A binder for this site must cover a helical surface of small and nonpolar side chains while accommodating the charged arginines around it. The target is a DUF982 domain-containing protein from Phyllobacteriaceae, possibly just one domain of it, and the binder is an antibody Fv. Every structure and every gain or loss in binding described here is a computed prediction, unchecked by experiment.

Target: MTAKAFSRPIFVKDEDQTIREIACITDALEFLTKWPENRRGPIHNTAVRACQAAREGRLTVDGARNAFAGFARSVRIREAGPVSVEPWMITPKRGRMPI

Starting design: VH: QVQLPESGPRLVKPSETLSLTCSVSGESMSSGNTSWTWIRQHPGKGLEWIGNIYTSGSTNYSPSLKTRLTISIDTSKNQFYLRLNSATAADTAVYYCARSYYFDDDDPIFLFGMDVWGQGTTVTVSS VL: DIVMTQSPLSLPVTPGEPASISCRSSQSLLNIFGFDRLDWYLQKPGQSPQLLIYLAKLRDSGVPDRFSGSGSGTYFTLKISRVEAEDVGVYYCMQSIQSPITFGQGTKVEIK

Predicted structure:
Amino acid sequence: MTAKAFSRPIFVKDEDQTIREIACITDALEFLTKWPENRRGPIHNTAVRACQAAREGRLTVDGARNAFAGFARSVRIREAGPVSVEPWMITPKRGRMPI
Amino acid sequence: QVQLPESGPRLVKPSETLSLTCSVSGESMSSGNTSWTWIRQHPGKGLEWIGNIYTSGSTNYSPSLKTRLTISIDTSKNQFYLRLNSATAADTAVYYCARSYYFDDDDPIFLFGMDVWGQGTTVTVSS
Amino acid sequence: DIVMTQSPLSLPVTPGEPASISCRSSQSLLNIFGFDRLDWYLQKPGQSPQLLIYLAKLRDSGVPDRFSGSGSGTYFTLKISRVEAEDVGVYYCMQSIQSPITFGQGTKVEIK
């Protein structure tokens, strides 16, 4: 495992219905690299770039975690883990996005 | 691949309404989470944000233009529009439309940059 | 409104040399998720603006890696490690942390 561990892991459902734990930058990049090329959009690409930036020390590790969490939500694969779900993971904040 | 041509009258008389159309080709406006933006550039000057519209129809307007400004969207025509009432010479500019993606939940974790721009259309407000 | 101040406003460059442009905001652009809502755009002569850097540090698709963004909070820098002739134009920073969206004044980069 690299030194870039998330403050809390993110759990995702794999294509074969297996729940995977994404606990660090390396786990996130491995998952994103395996994502089908024809289903890669701006959110996928931003998660990759954020994880790469965090690995290089240009972005916080939790920033990269939040980017991956956003990707996982956008493609509807995010799952509750074997432990309690954090409040922000189940309570989406209402509001308009800036521009 | 994705293109955003702007169109509309190039000459507008003072006090009339400036109306522009941005036609989106190469993608559907009804798919994905996108924000559609109008930007203008006065002669010899920098960029000025006018406003944007989300696919949902929600808008944000520049406060300096808000009382005269309407931005609208027609996803069935794959177009969005700018109307600026009571035009003055100060509205003379090149007008651009642009696209951004945004996050699908109500939490604005990511605002993606304006990664696609139209070629711009010059509008002159003159007698 | 957040005021965006660029420096320098004019930047003559020699091809092959590094270049650096700064952008200062009147308020923090850092959101609660650890991202600065700061973009860099290039407008080449006679062209529409094009995105270079978003979220202060991430390069858009197709942007050469000689372009890099850094900084956080209220002070940001765009660097070109080795300027090429095709890099001439006006560079703008832009904040999107709050409405109204505002741009810097622009930095004109040209070959000296």
């Amino acid at each position: 495992m690299t030194a870039k561990a998330f403050s809390r892991p993110i759990f995702v459902k794999d294509e074969d219905q297996t729940i995977r734990e994404i606990a660090c930058i390396t786990d996130a990049l491995e998952f994103l690299t395996k994502w089908p090329e024809n289903r890669r959009g701006p959110i996928h690409n931003t998660a990759v770039r954020a994880c790469q930036a965090a690995r290089e020390g240009r972005l916080t590790v939790d920033g990269a975690r939040n980017a991956f969490a956003g990707f996982a939500r956008s493609v509807r694969i995010r799952e509750a883990g074997p432990v309690s779900v954090e409040p922000w993971m189940i309570t989406p904040k209402r509001g308009r996005m800036p521009i | 691949q994705v293109q955003l041509p702007e169109s509309g009258p190039r000459l507008v008389k003072p006090s009339e309404t400036l109306s522009l159309t941005c036609s989106v080709s190469g993608e559907s406006m009804s798919s994905g989470n996108t924000s559609w933006t109008w930007i203008r550039q006065h002669p010899g000057k920098g960029l000025e944000w006018i406003g944007n519209i989300y696919t949902s129809g929600s808008t944000n307007y520049s406060p300096s233009l808000k009382t005269r400004l309407t931005i609208s969207i027609d996803t069935s025509k794959n177009q969005f529009y700018l109307r600026l009432n009571s035009a003055t010479a100060a509205d003379t500019a090149v007008y651009y439309c642009a696209r951004s993606y945004y996050f699908d939940d109500d939490d604005p974790i990511f605002l993606f940059g304006m990664d696609v721009w139209g070629q711009g259309t010059t509008v002159t407000v003159s007698s | 409104d957040i005021v965006m101040t660029q420096s320098p406003l004019s930047l003559p460059v020699t091809p092959g040399e590094p270049a650096s442009i700064s952008c200062r905001s009147s308020q923090s652009l850092l959101n609660i998720f650890g991202f600065d809502r700061l973009d860099w755009y290039l407008q080449k002569p006679g062209q529409s603006p094009q995105l270079l850097i978003y979220l202060a540090k991430l390069r858009d698709s197709g942007v050469p890696d000689r372009f890099s963004g850094s900084g956080s909070g209220t002070y940001f820098t765009l660097k070109i490690s080795r300027v090429e002739a095709e890099d001439v134009g006006v560079y703008y920073c832009m904040q999107s942390i709050q409405s109204p969206i505002t741009f810097g004044q622009g930095t004109k980069v040209e070959i000296k």

Numbering runs sequentially along each chain. At the start, heavy-chain CDR-H3 lays aromatic rings against target P42, I43, T46, A67 and G70, while the light chain meets target R49, R58, L59, G63 and N66.

Q: What do heavy-chain D107Y + light-chain F33N do to the starting design?

A: The predicted effect is strongly negative, and no reliable pose emerges. D107 only grazed target K93, while F33 in CDR-L1 packed against target N66 and hydrogen-bonded to it through its backbone. Either mutation could be responsible, and both are dropped.

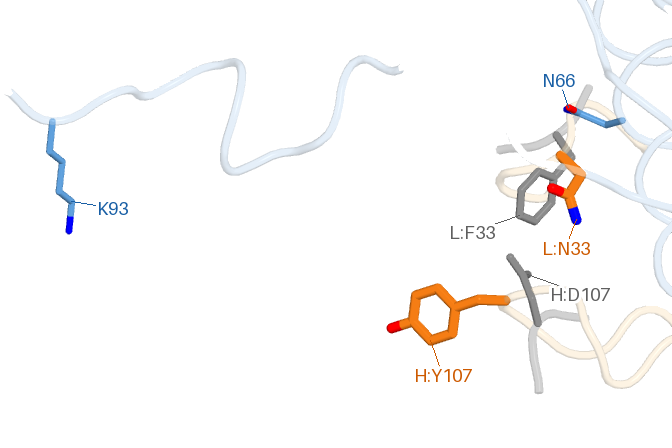
Light-chain F33N and heavy-chain D107Y with target N66 and K93, showing old side chains in gray, new ones in orange and target residues in blue. In every panel, a dashed line is a polar contact in that particular model; the text counts only contacts that most of the models share.

Q: How does heavy-chain S56N + L111P fare?

A: It scores about level with the start and is not kept. Position 56 has no lasting contact either way, and proline gives up L111's packing against target P98 and I99. As the pose shifts, heavy-chain F112 leaves target I43 and T46 and light-chain F33 loses its hydrogen bond. In possible compensation, heavy-chain F103 gains target T46 and A67, and heavy-chain D105 pairs with target R78.

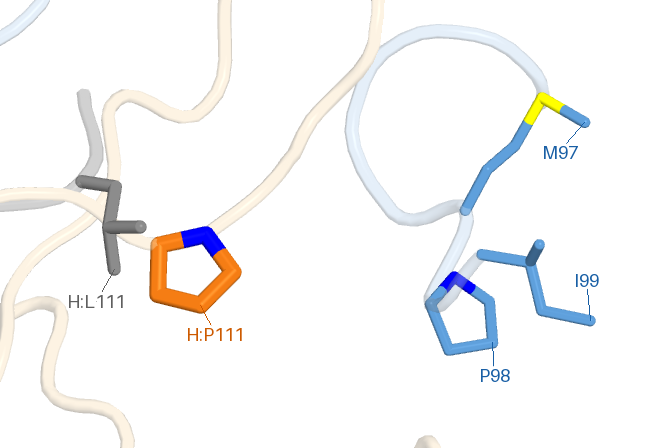
Heavy-chain L111P with target M97, P98 and I99.

Q: What follows from light-chain D60S, in CDR-L2?

A: The design scores far below the start, with no dependable pose. D60 hardly touched target R49, but charges attract at a distance, so removing a carboxylate near that arginine may cost more than the contact suggests.

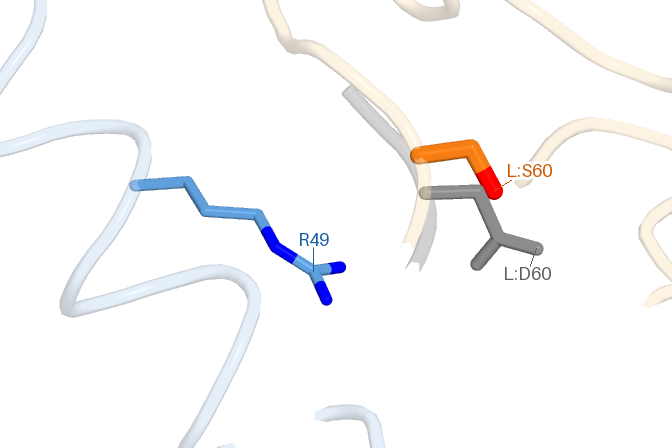
Light-chain D60S with target R49.

Q: What about heavy-chain F103L + F110T?

A: The predicted effect is neutral, so the start remains the running best. F103 covered target I43, G70 and S74, whereas leucine reaches only G70. Threonine loses F110's packing against target T46 and A67. The pose shifts, but the contacts do not explain why these losses are tolerated.

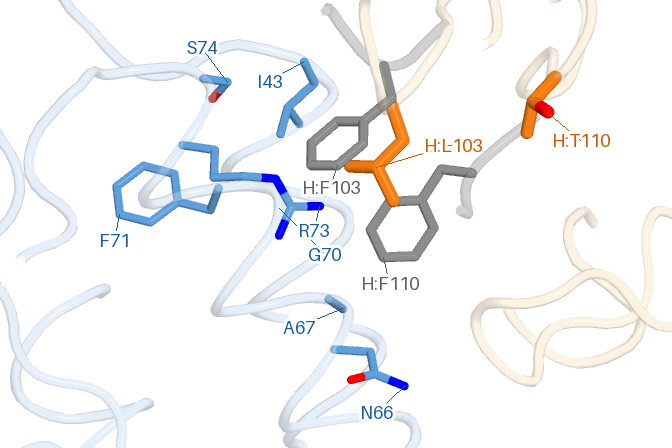
Heavy-chain F103L and F110T with target I43, A67, G70 and S74.

Q: Where does heavy-chain Y101D + light-chain F35L land?

A: Far below the start, without a credible pose. Y101 rested on target P42, and F35 on target L59 and G63. Aspartate brings charge to a nonpolar contact while leucine stays hydrophobic, though this design alone cannot separate their effects.

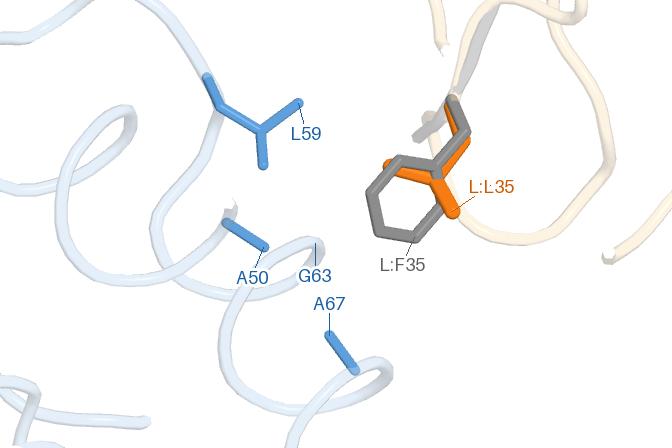
Light-chain F35L, laid onto the earlier pose, with target A50, L59, G63 and A67.

Q: What comes of heavy-chain S35W + Y102V?

A: The predicted effect is strongly negative, again leaving the pose uncertain. S35 in CDR-H1 just brushed target I99, and Y102 had no stable target contact. Tryptophan may crowd its surroundings, or valine may alter the shape of CDR-H3.

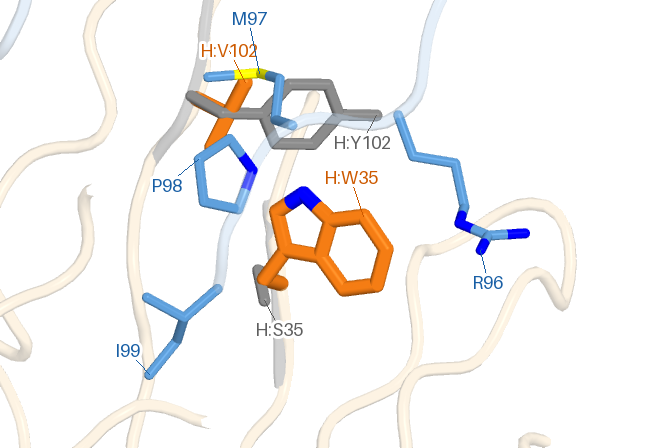
Heavy-chain S35W and Y102V, laid onto the earlier pose, with target R96, M97, P98 and I99.

Q: And light-chain F35L by itself?

A: It scores above the start and becomes the running best. Leucine keeps the packing against target L59 and G63, and its smaller size may let the helix settle differently. In the shifted pose, heavy-chain N33 meets target I43 and heavy-chain F103 adds target A67. The backbone hydrogen bond of light-chain F33 moves from target N66 to the backbone of target G63. This result points to heavy-chain Y101D as the trouble in the earlier pair.

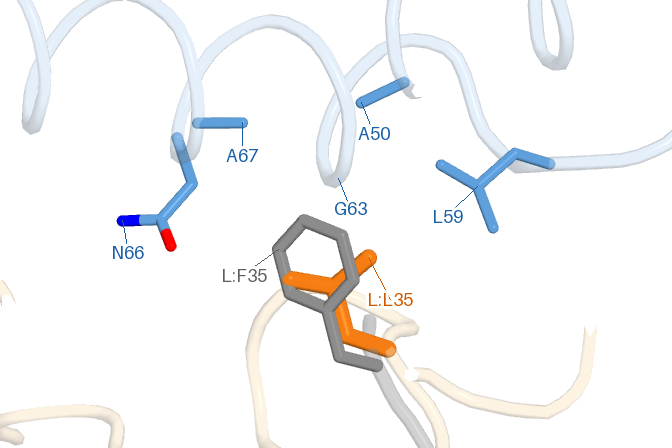
Light-chain F35L with target A50, L59, G63 and A67.

Q: With that leucine in place, what do heavy-chain L111P + F112L do?

A: The predicted effect is positive, and both are carried forward. Proline drops the contact with target I99, and L112 only skims target I43 and T46, where phenylalanine packed. The pose moves, heavy-chain N33 leaves target I43, and the backbone of light-chain R59 gains a hydrogen bond to target R49. A smaller, stiffer CDR-H3 may allow better seating, but neither mutation can be credited alone.

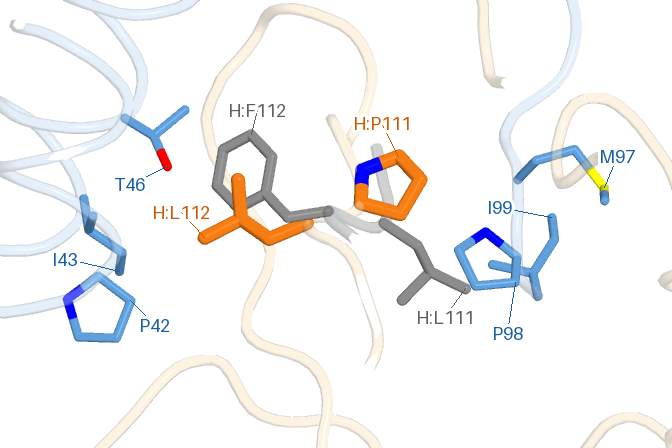
Heavy-chain L111P and F112L with target I43, T46, P98 and I99.

Q: How does heavy-chain F103Y + D115E compare?

A: It scores far below the running best. Tyrosine keeps target I43, A67 and G70 but loses T46, while position 115 grazes target P42 as before. Burying a hydroxyl in this largely nonpolar patch could be costly, although the glutamate may contribute too.

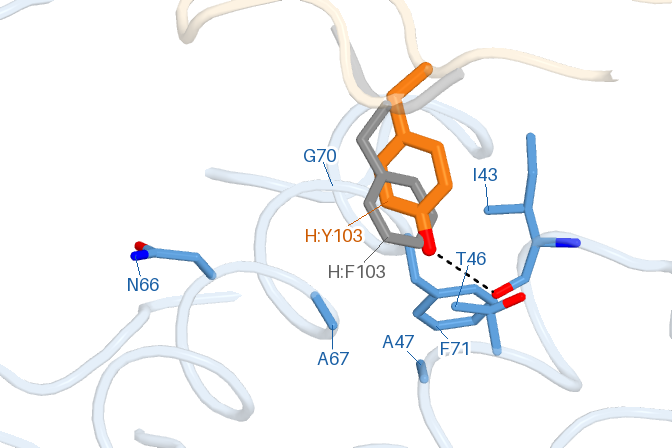
Heavy-chain F103Y with target I43, T46, A67 and G70.

Q: What is the effect of heavy-chain R99K + light-chain I97V?

A: The predicted effect is strongly negative, and no convincing pose is found. R99 scarcely reached target P42, and I97 in CDR-L3 held no target contact. The interface offers little explanation; these residues may support the loops instead.

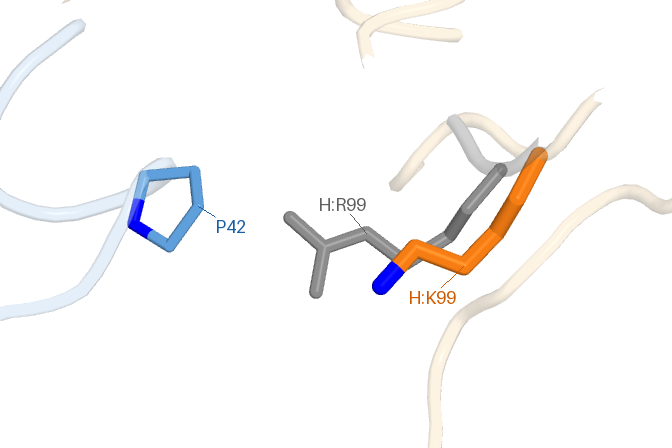
Heavy-chain R99K with target P42.

Q: What does light-chain I32F change?

A: The design scores below the running best. Neither side chain at this CDR-L1 position stays in touch with the target, so the contacts leave the drop unexplained.

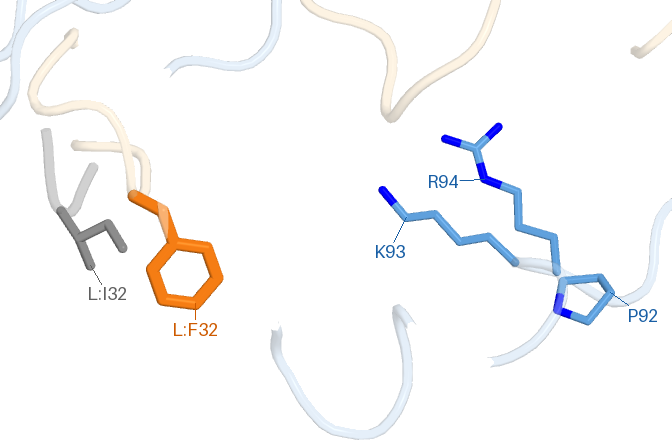
Light-chain I32F with target P92, K93 and R94.

Q: How about heavy-chain Y101N + light-chain R59K?

A: This pair scores far below the running best, in a shifted pose. Y101 spanned target P42 and I43, but asparagine reaches only P42. K59 loses the backbone hydrogen bond to target R49. Either loss could matter, though both designs with a small polar residue at heavy-chain 101 fare poorly, suggesting that the ring is useful.

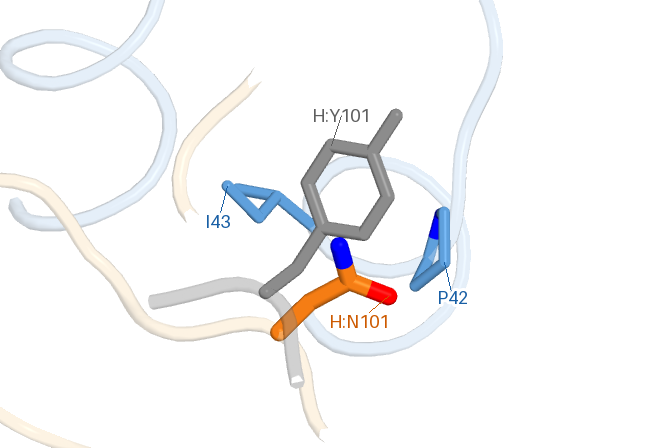
Heavy-chain Y101N with target P42 and I43.

Q: What happens with light-chain N31R + F33N?

A: The predicted effect is strongly positive, making this the running best. Position 31 has no persistent contact before or after. N33 still packs against target N66, and its backbone now hydrogen-bonds to that residue instead of target G63. With the pose shifted, heavy-chain F103 reaches target F71 and the backbone of heavy-chain D104 bonds to target S74. An amide may suit its polar neighbour, but F33N also appeared in the first design, so its partner mutation or background evidently matters.

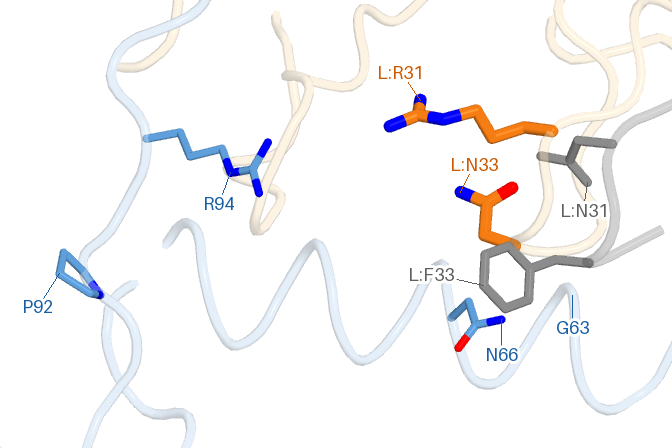
Light-chain N31R and F33N with target G63, N66, P92 and R94.

Q: What results from heavy-chain D104E + D115F?

A: The design scores below the running best. D104 lay against target R73 and S74, and the longer glutamate trades that fit and its hydrogen bond for a salt bridge with target R76. F115 loses a faint touch on target P42. Heavy-chain D105 pairs with target R78, but heavy-chain F103 and L112 lose target F71 and T46, respectively. Exposed salt bridges may not repay lost packing.

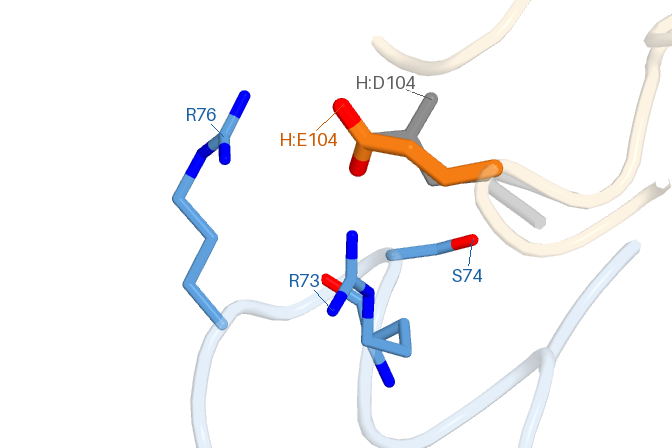
Heavy-chain D104E with target R73, S74 and R76.

Q: What does light-chain K57L do?

A: It scores about even with the running best and is not kept. Leucine exchanges the lysine's hydrogen bonds with target R58 for packing against target L59, while heavy-chain F103 loses target F71. The polar and nonpolar contacts seem roughly interchangeable here.

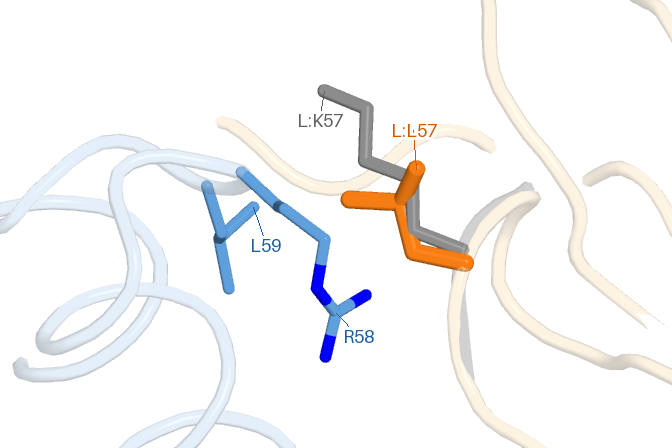
Light-chain K57L with target R58 and L59.

The best design overall carries heavy-chain L111P + F112L and light-chain N31R + F33N + F35L. It scores far above the start, with a confidently modelled interface.

Final design: VH: QVQLPESGPRLVKPSETLSLTCSVSGESMSSGNTSWTWIRQHPGKGLEWIGNIYTSGSTNYSPSLKTRLTISIDTSKNQFYLRLNSATAADTAVYYCARSYYFDDDDPIFPLGMDVWGQGTTVTVSS VL: DIVMTQSPLSLPVTPGEPASISCRSSQSLLRINGLDRLDWYLQKPGQSPQLLIYLAKLRDSGVPDRFSGSGSGTYFTLKISRVEAEDVGVYYCMQSIQSPITFGQGTKVEIK

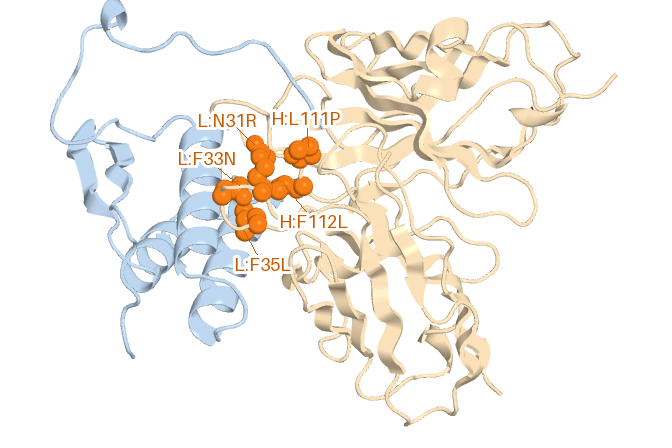
The final complex, with the target in pale blue, the binder in pale orange and side chains that differ from the start as orange spheres.

The predictions favor a hydrophobic core with polar edges. Heavy-chain Y101 covers target P42 and I43, and heavy-chain F103 lies across target I43, T46, A67, G70 and F71, although a design with leucine at 103 holds level. Leucine suits light-chain 35, against target L59, G63 and A67, and works at heavy-chain 112 alongside P111.

At the edges, target R49 takes hydrogen bonds from light-chain Y54, R59 and S61 and a salt bridge from light-chain D60. Target N66 is met by light-chain N33, favored together with R31. Target R73 and S74 are met by the short acids at heavy-chain 104 and 105.

The predictions argue against removing the light-chain D60 charge and, less certainly because the mutations came in pairs, against small polar residues at heavy-chain 101, a hydroxyl at 103 or a longer acid at 104. Even conservative changes to loop residues that hardly meet the target can carry a large predicted cost.